The target is a YolD-like family protein from Paenibacillus.

Target sequence: MKQESRPREKPILDQKEWDIIDLSLYHSMEDHAPVTLTLWDPFVDRKAKGIVMQVDRQLKRIKLRWSEDDWDWIDMNEIIALSN

Starting antibody Fv, with heavy and light chains each numbered sequentially: VH: QVQLQQSDAELVKPGASVKISCKASGYTFTSGYFHWAKQKPEQGLEWIGYINLYNGNTKYNEKFKGKATLTADKSSSTAYMQLNSLTSEDSAVYFCKRGAYSHWGQGTTLTVSS VL: DIQMTQSPASLSVSVGETVTITCRASENVGDELAWYQQKQGKSPQLLVYAVDKLKDGVPSRFSGSGSGTQYSLKINSLQSEDFGSYYCQHSYDEFLTFGGGTRLEIK

All structures and outcomes here are computed predictions, and none has been tested by experiment.

## Trial 1: Heavy 33, light 92

In the presence of heavy Y33F and light Y92P, predicted binding appears greatly diminished. Heavy Y33 lies against target W73 and D75 and hydrogen-bonds to D75, while light Y92 only grazes the target. The variant cannot be placed reliably. Phenylalanine lacks tyrosine's hydroxyl, and proline restricts the backbone, so either replacement could be responsible. The starting design remains the incumbent, the best so far.

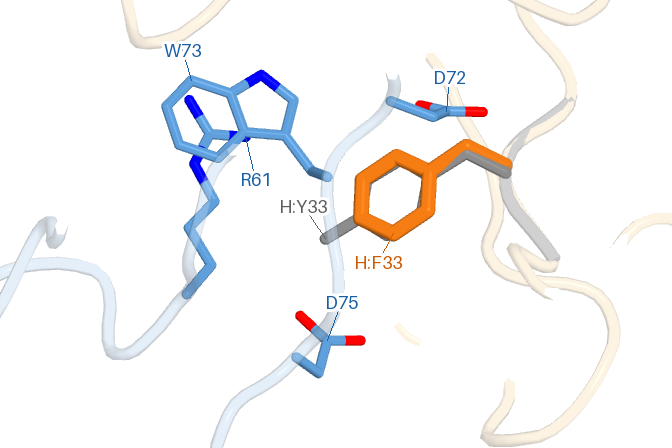
Heavy Y33F near target W73 and D75, with the old side chain gray, the new one orange and target residues blue. These views use one predicted model apiece and draw its polar contacts as dashes; a bond that most other predictions lack is treated as absent in the text.

## Trial 2: Heavy 30 and 101

Heavy T30S and Y101I are expected to lower affinity, and are dropped. In the incumbent, heavy T30 rests on target A48, and heavy Y101 on target D70 and W71. Both new side chains are smaller and may cover less surface, but the variant's position is too uncertain to tell.

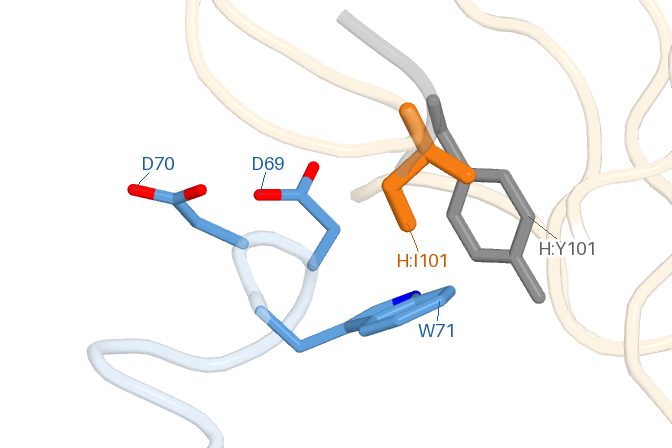
Heavy Y101I beside target D69, D70 and W71.

## Trial 3: Heavy 101, light 50

As far as predicted binding goes, heavy Y101L with light A50W is beneficial, and both enter the incumbent. Heavy L101 keeps the backbone hydrogen bond and packing with target D70 but leaves target W71. Light A50 has no lasting contact, whereas tryptophan reaches target M53, R65 and W71. Light S91 also gains a backbone hydrogen bond to target K63. The broad indole ring probably fills unused space, although its contribution is not isolated.

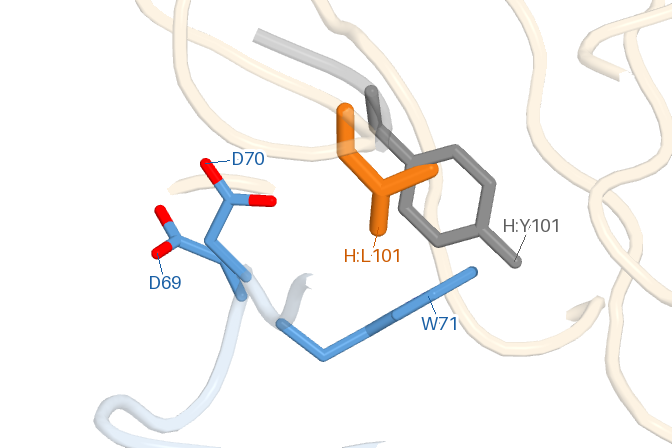
Heavy Y101L beside target D69, D70 and W71.

## Trial 4: Light 32 and 49

With light E32V and Y49D present, modelled binding appears much weaker, so the incumbent stays. Light E32 forms a salt bridge with target K63, and light Y49 lies against target E68 and D69. No dependable complex emerges for the variant. Valine cannot make the salt bridge, and aspartate may be repelled by the target's acidic loop.

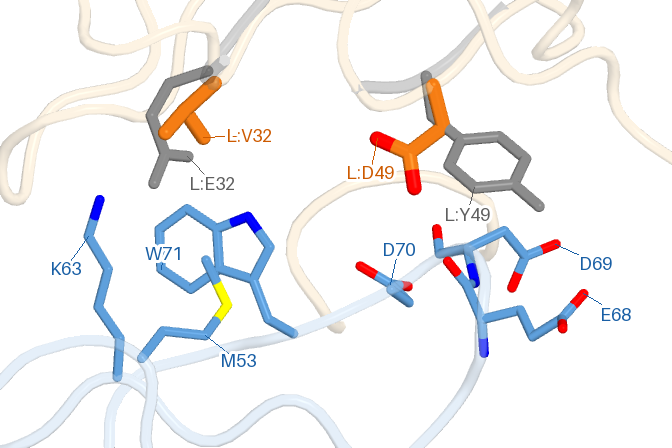
Light E32V and Y49D, overlaid on the incumbent's pose, near target K63, E68 and D69.

## Trial 5: Heavy 31 and 33

Heavy S31M and Y33W are expected to lower affinity sharply, and neither is kept. Heavy S31 sits against target D72 and hydrogen-bonds to the backbone of target W73, while heavy Y33 bonds to target D75. Both replacements trade a hydroxyl for bulk, which may crowd this polar patch, though the variant has no trustworthy placement to confirm it.

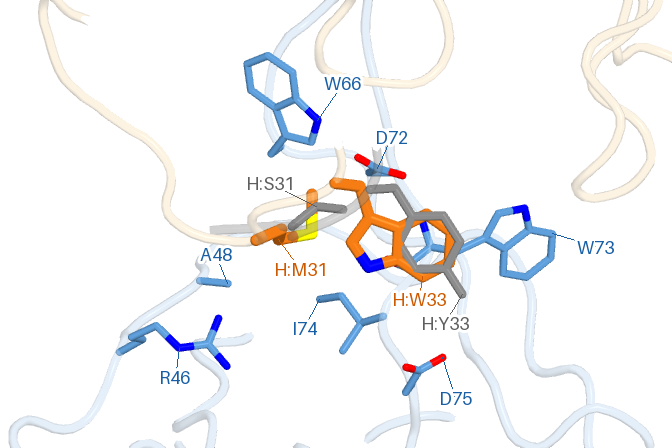
Heavy S31M and Y33W near target D72, W73 and D75.

## Trial 6: Heavy 33 and 101

For predicted binding, heavy Y33P with L101D is strongly detrimental, and the incumbent stands. How the variant would dock is unresolved. Proline removes the ring and hydroxyl that meet target W73 and D75. Aspartate puts a negative charge where leucine touches target D70, itself acidic. Either could plausibly disrupt the interface.

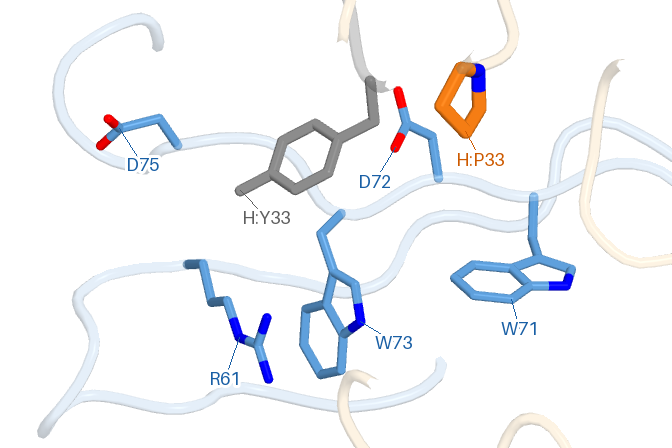
Heavy Y33P near target W73 and D75.

## Trial 7: Heavy 29 and 30

Heavy F29I and T30I are expected to raise affinity substantially, and both are carried forward. Packing against target W66 passes from heavy F29 to heavy I30, which retains its position's backbone hydrogen bond to target R46. Heavy I29 only brushes that arginine.

Elsewhere, heavy N55 gains a hydrogen bond to target N77, heavy L101 meets target D69, and light E32 meets target M53, while heavy A100, L101 and S102 lose backbone hydrogen bonds to target D70. Isoleucine may suit the tryptophan's nonpolar surface, but the broad rearrangement leaves the source of the gain uncertain.

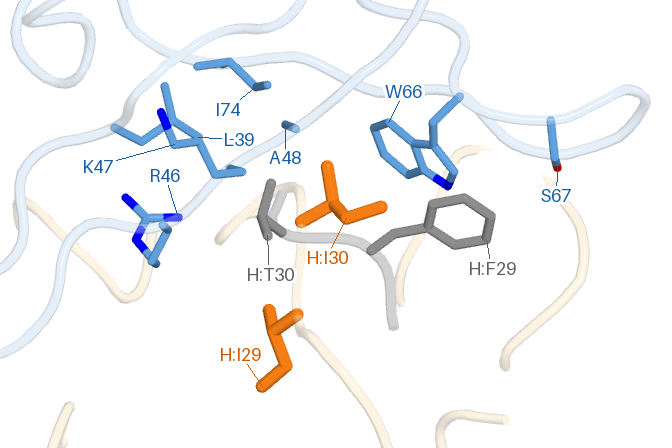
Heavy F29I and T30I near target R46, A48 and W66.

## Trial 8: Heavy 31 and 54

In the presence of heavy S31D and Y54I, computed binding appears greatly diminished, and the pair is discarded. Heavy S31 touches target W66 and bonds to the backbone of target W73, while heavy Y54 leans on target R46. The variant lacks a reliable binding geometry. Aspartate may be repelled by nearby target D72, and isoleucine offers the arginine no aromatic face.

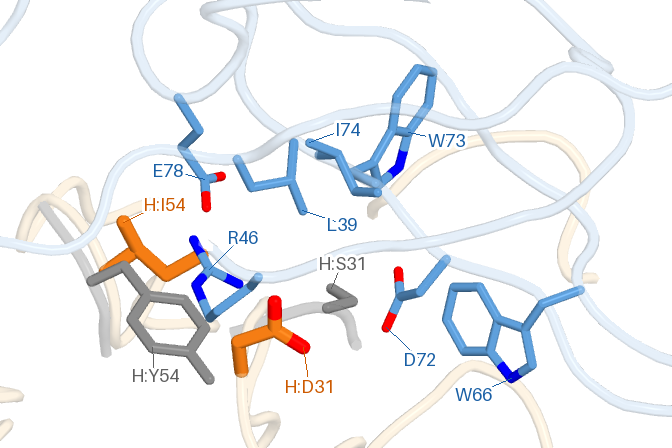
Heavy S31D and Y54I, overlaid on the incumbent's pose, near target R46, W66, D72 and W73.

## Trial 9: Heavy 99, light 92

As far as modelled binding goes, heavy G99D with light Y92K is highly detrimental, leaving the incumbent in place. Heavy G99 skims target D70, W71 and D72, and aspartate brings a like charge close to the last of these. Light K92 loses the tyrosine's backbone hydrogen bonds to target Q54 and K63. Hydrogen bonds from heavy N55, N57 and A100 also disappear, suggesting a disturbance beyond the replaced sites.

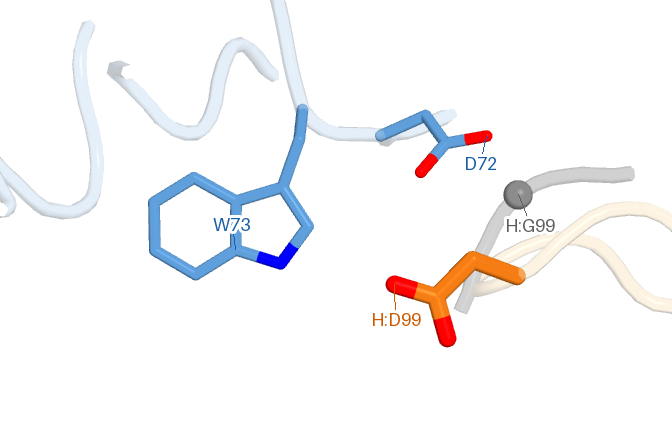
Heavy G99D near target D72 and W73, with the earlier binder overlaid on the new pose.

## Trial 10: Heavy 50, light 94

With heavy Y50D and light E94K present, predicted binding appears enhanced, and this becomes the incumbent. Heavy Y50 scarcely reaches target R61, whereas aspartate forms a salt bridge with it. Light E94 grazes target L59 and R61, and lysine makes no persistent contact. Heavy I29, I30 and H35 gain packing on target W66, A48 and D72 respectively, while heavy H103 loses a hydrogen bond to target D70. The new charge pair is a plausible explanation, but neither replacement is tested alone.

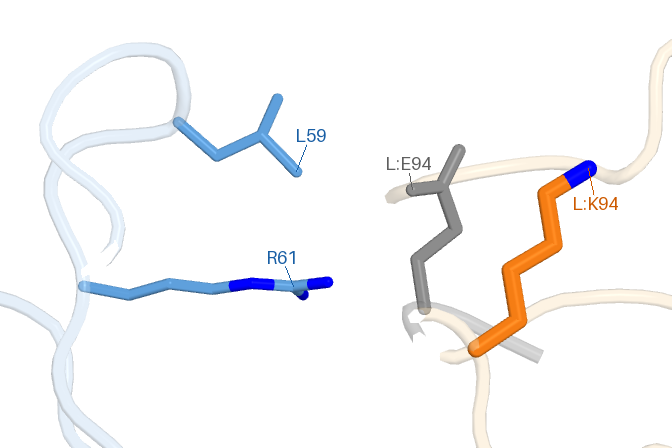
Light E94K near target L59 and R61.

## Trial 11: Heavy 30 and 57

Heavy I30E and N57D are expected to lower affinity markedly, and are not adopted. Glutamate settles against target R46 but gives up the isoleucine's packing on target A48 and W66. Heavy N57 hydrogen-bonds to target D75, whereas aspartate confronts it with a like charge. Heavy Y33 also loses its hold on target D75, and heavy S31 its bond to target W73. Repulsion and lost nonpolar contact may both contribute.

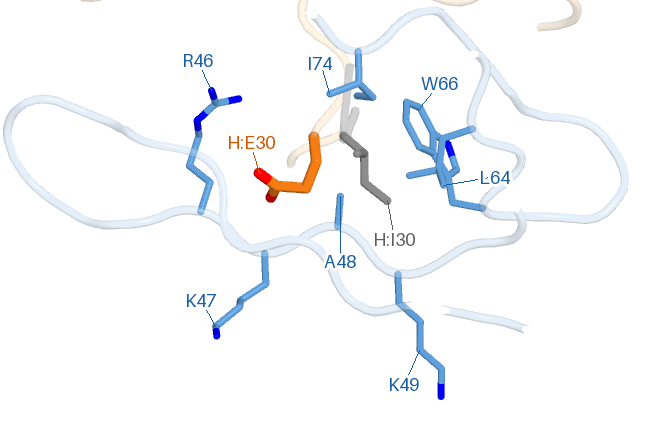
Heavy I30E near target R46, A48 and W66.

## Trial 12: Heavy 33 and 55

For computed binding, heavy Y33K with N55Y is strongly detrimental, so the incumbent holds. Both original residues hydrogen-bond to target D75, and heavy N55 also bonds to target N77. No convincing arrangement is found for the variant. Lysine complements the acid's charge but may not reproduce the ring's packing on target W73, and tyrosine may be too large for the asparagine's place.

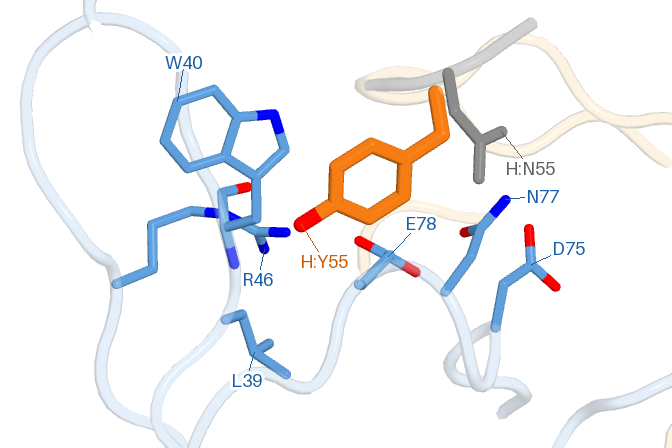
Heavy N55Y, overlaid on the incumbent's pose, near target D75, N77 and E78.

## Trial 13: Heavy 54, light 32

In the presence of heavy Y54S and light E32M, predicted binding appears much reduced, and both are set aside. Serine is probably too short to match the tyrosine's contact with target R46. Methionine might still lie against target M53 and K63, but cannot preserve the glutamate's salt bridge. The variant's own contacts remain uncertain.

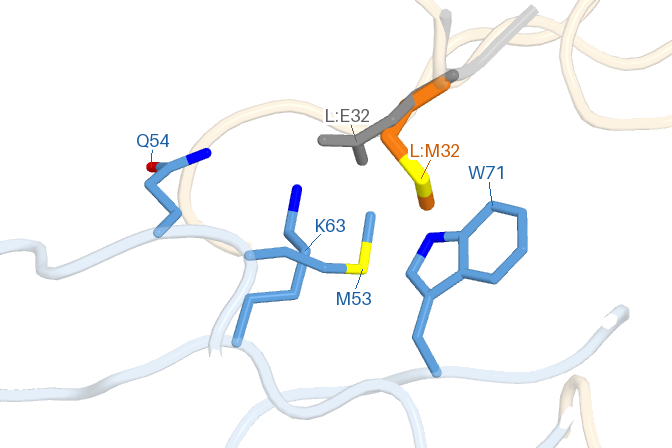
Light E32M, overlaid on the incumbent's pose, near target M53 and K63.

## Trial 14: Heavy 100, light 32

Heavy A100V and light E32F are expected to lower affinity steeply, and the incumbent is retained. Valine keeps the alanine's backbone hydrogen bonds and adds contact with target D72. Phenylalanine covers target M53, K63 and now W71, but forfeits the salt bridge. Heavy I29 and S31 lose contact with target W66, and heavy H35 its packing on target D72. Extra local packing apparently fails to repay these losses.

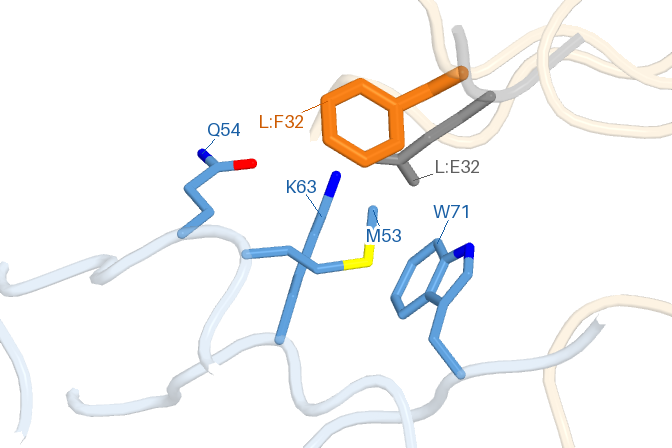
Light E32F near target M53, K63 and W71.

## Trial 15: Heavy 101, light 95

As far as predicted binding goes, heavy L101V with light F95R is roughly neutral, and the incumbent stays. Valine keeps only the leucine's contact with target W71. Arginine abandons the phenylalanine's packing on target K63, W71, D72 and W73, and heavy G99 and A100 each lose a backbone hydrogen bond. Meanwhile, light K94 gains a salt bridge with target D56, and heavy H103 a hydrogen bond to target D70, which may compensate.

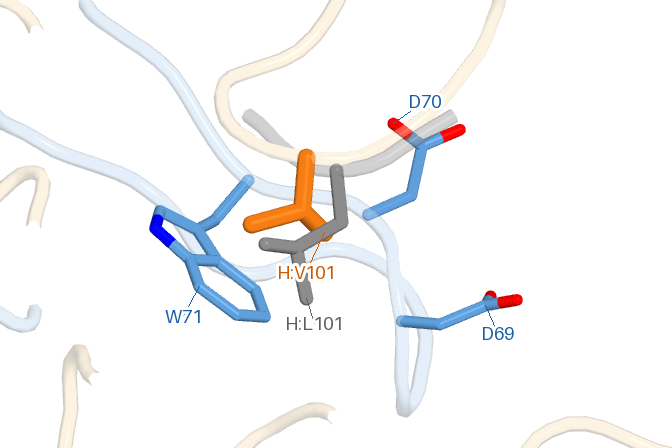
Heavy L101V beside target D69, D70 and W71.

## What the predictions favor

The best design is the incumbent from trial 10, which has a confidently modelled interface and is predicted to bind far better than the start. It carries heavy F29I, T30I, Y50D and Y101L, with light A50W and E94K.

Final sequence: VH: QVQLQQSDAELVKPGASVKISCKASGYTIISGYFHWAKQKPEQGLEWIGDINLYNGNTKYNEKFKGKATLTADKSSSTAYMQLNSLTSEDSAVYFCKRGALSHWGQGTTLTVSS VL: DIQMTQSPASLSVSVGETVTITCRASENVGDELAWYQQKQGKSPQLLVYWVDKLKDGVPSRFSGSGSGTQYSLKINSLQSEDFGSYYCQHSYDKFLTFGGGTRLEIK

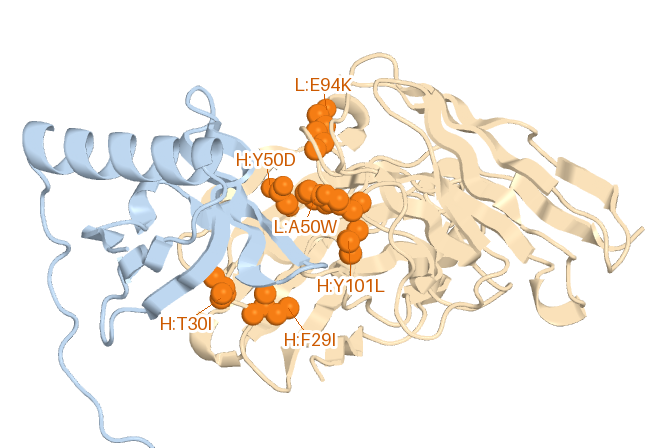
The final complex, with the target pale blue, the binder pale orange and side chains that differ from the start as orange spheres.

The predictions favor a binder that follows the target from D70 to D75 with closely fitted hydrogen bonds. Small residues at heavy S31, G99, A100 and S102 line this stretch, while heavy Y33 and the neutral amides of heavy N52, N55 and N57 surround target D75.

Around that core, they favor nonpolar or aromatic side chains: heavy I29 and I30 on target W66, heavy Y54 on target R46, and heavy L101 and light W50 at target W71. Charges suit places with an opposite partner, as with heavy D50 and target R61, light E32 and target K63, and light K55 and target D69.

Because replacements come in pairs, advice on any single position is an inference. With that limit, the predictions favor keeping tyrosine at heavy 33 and 54 and glutamate at light 32, and avoiding added bulk in the polar core or new acidic side chains beside target D69, D70, D72 and D75.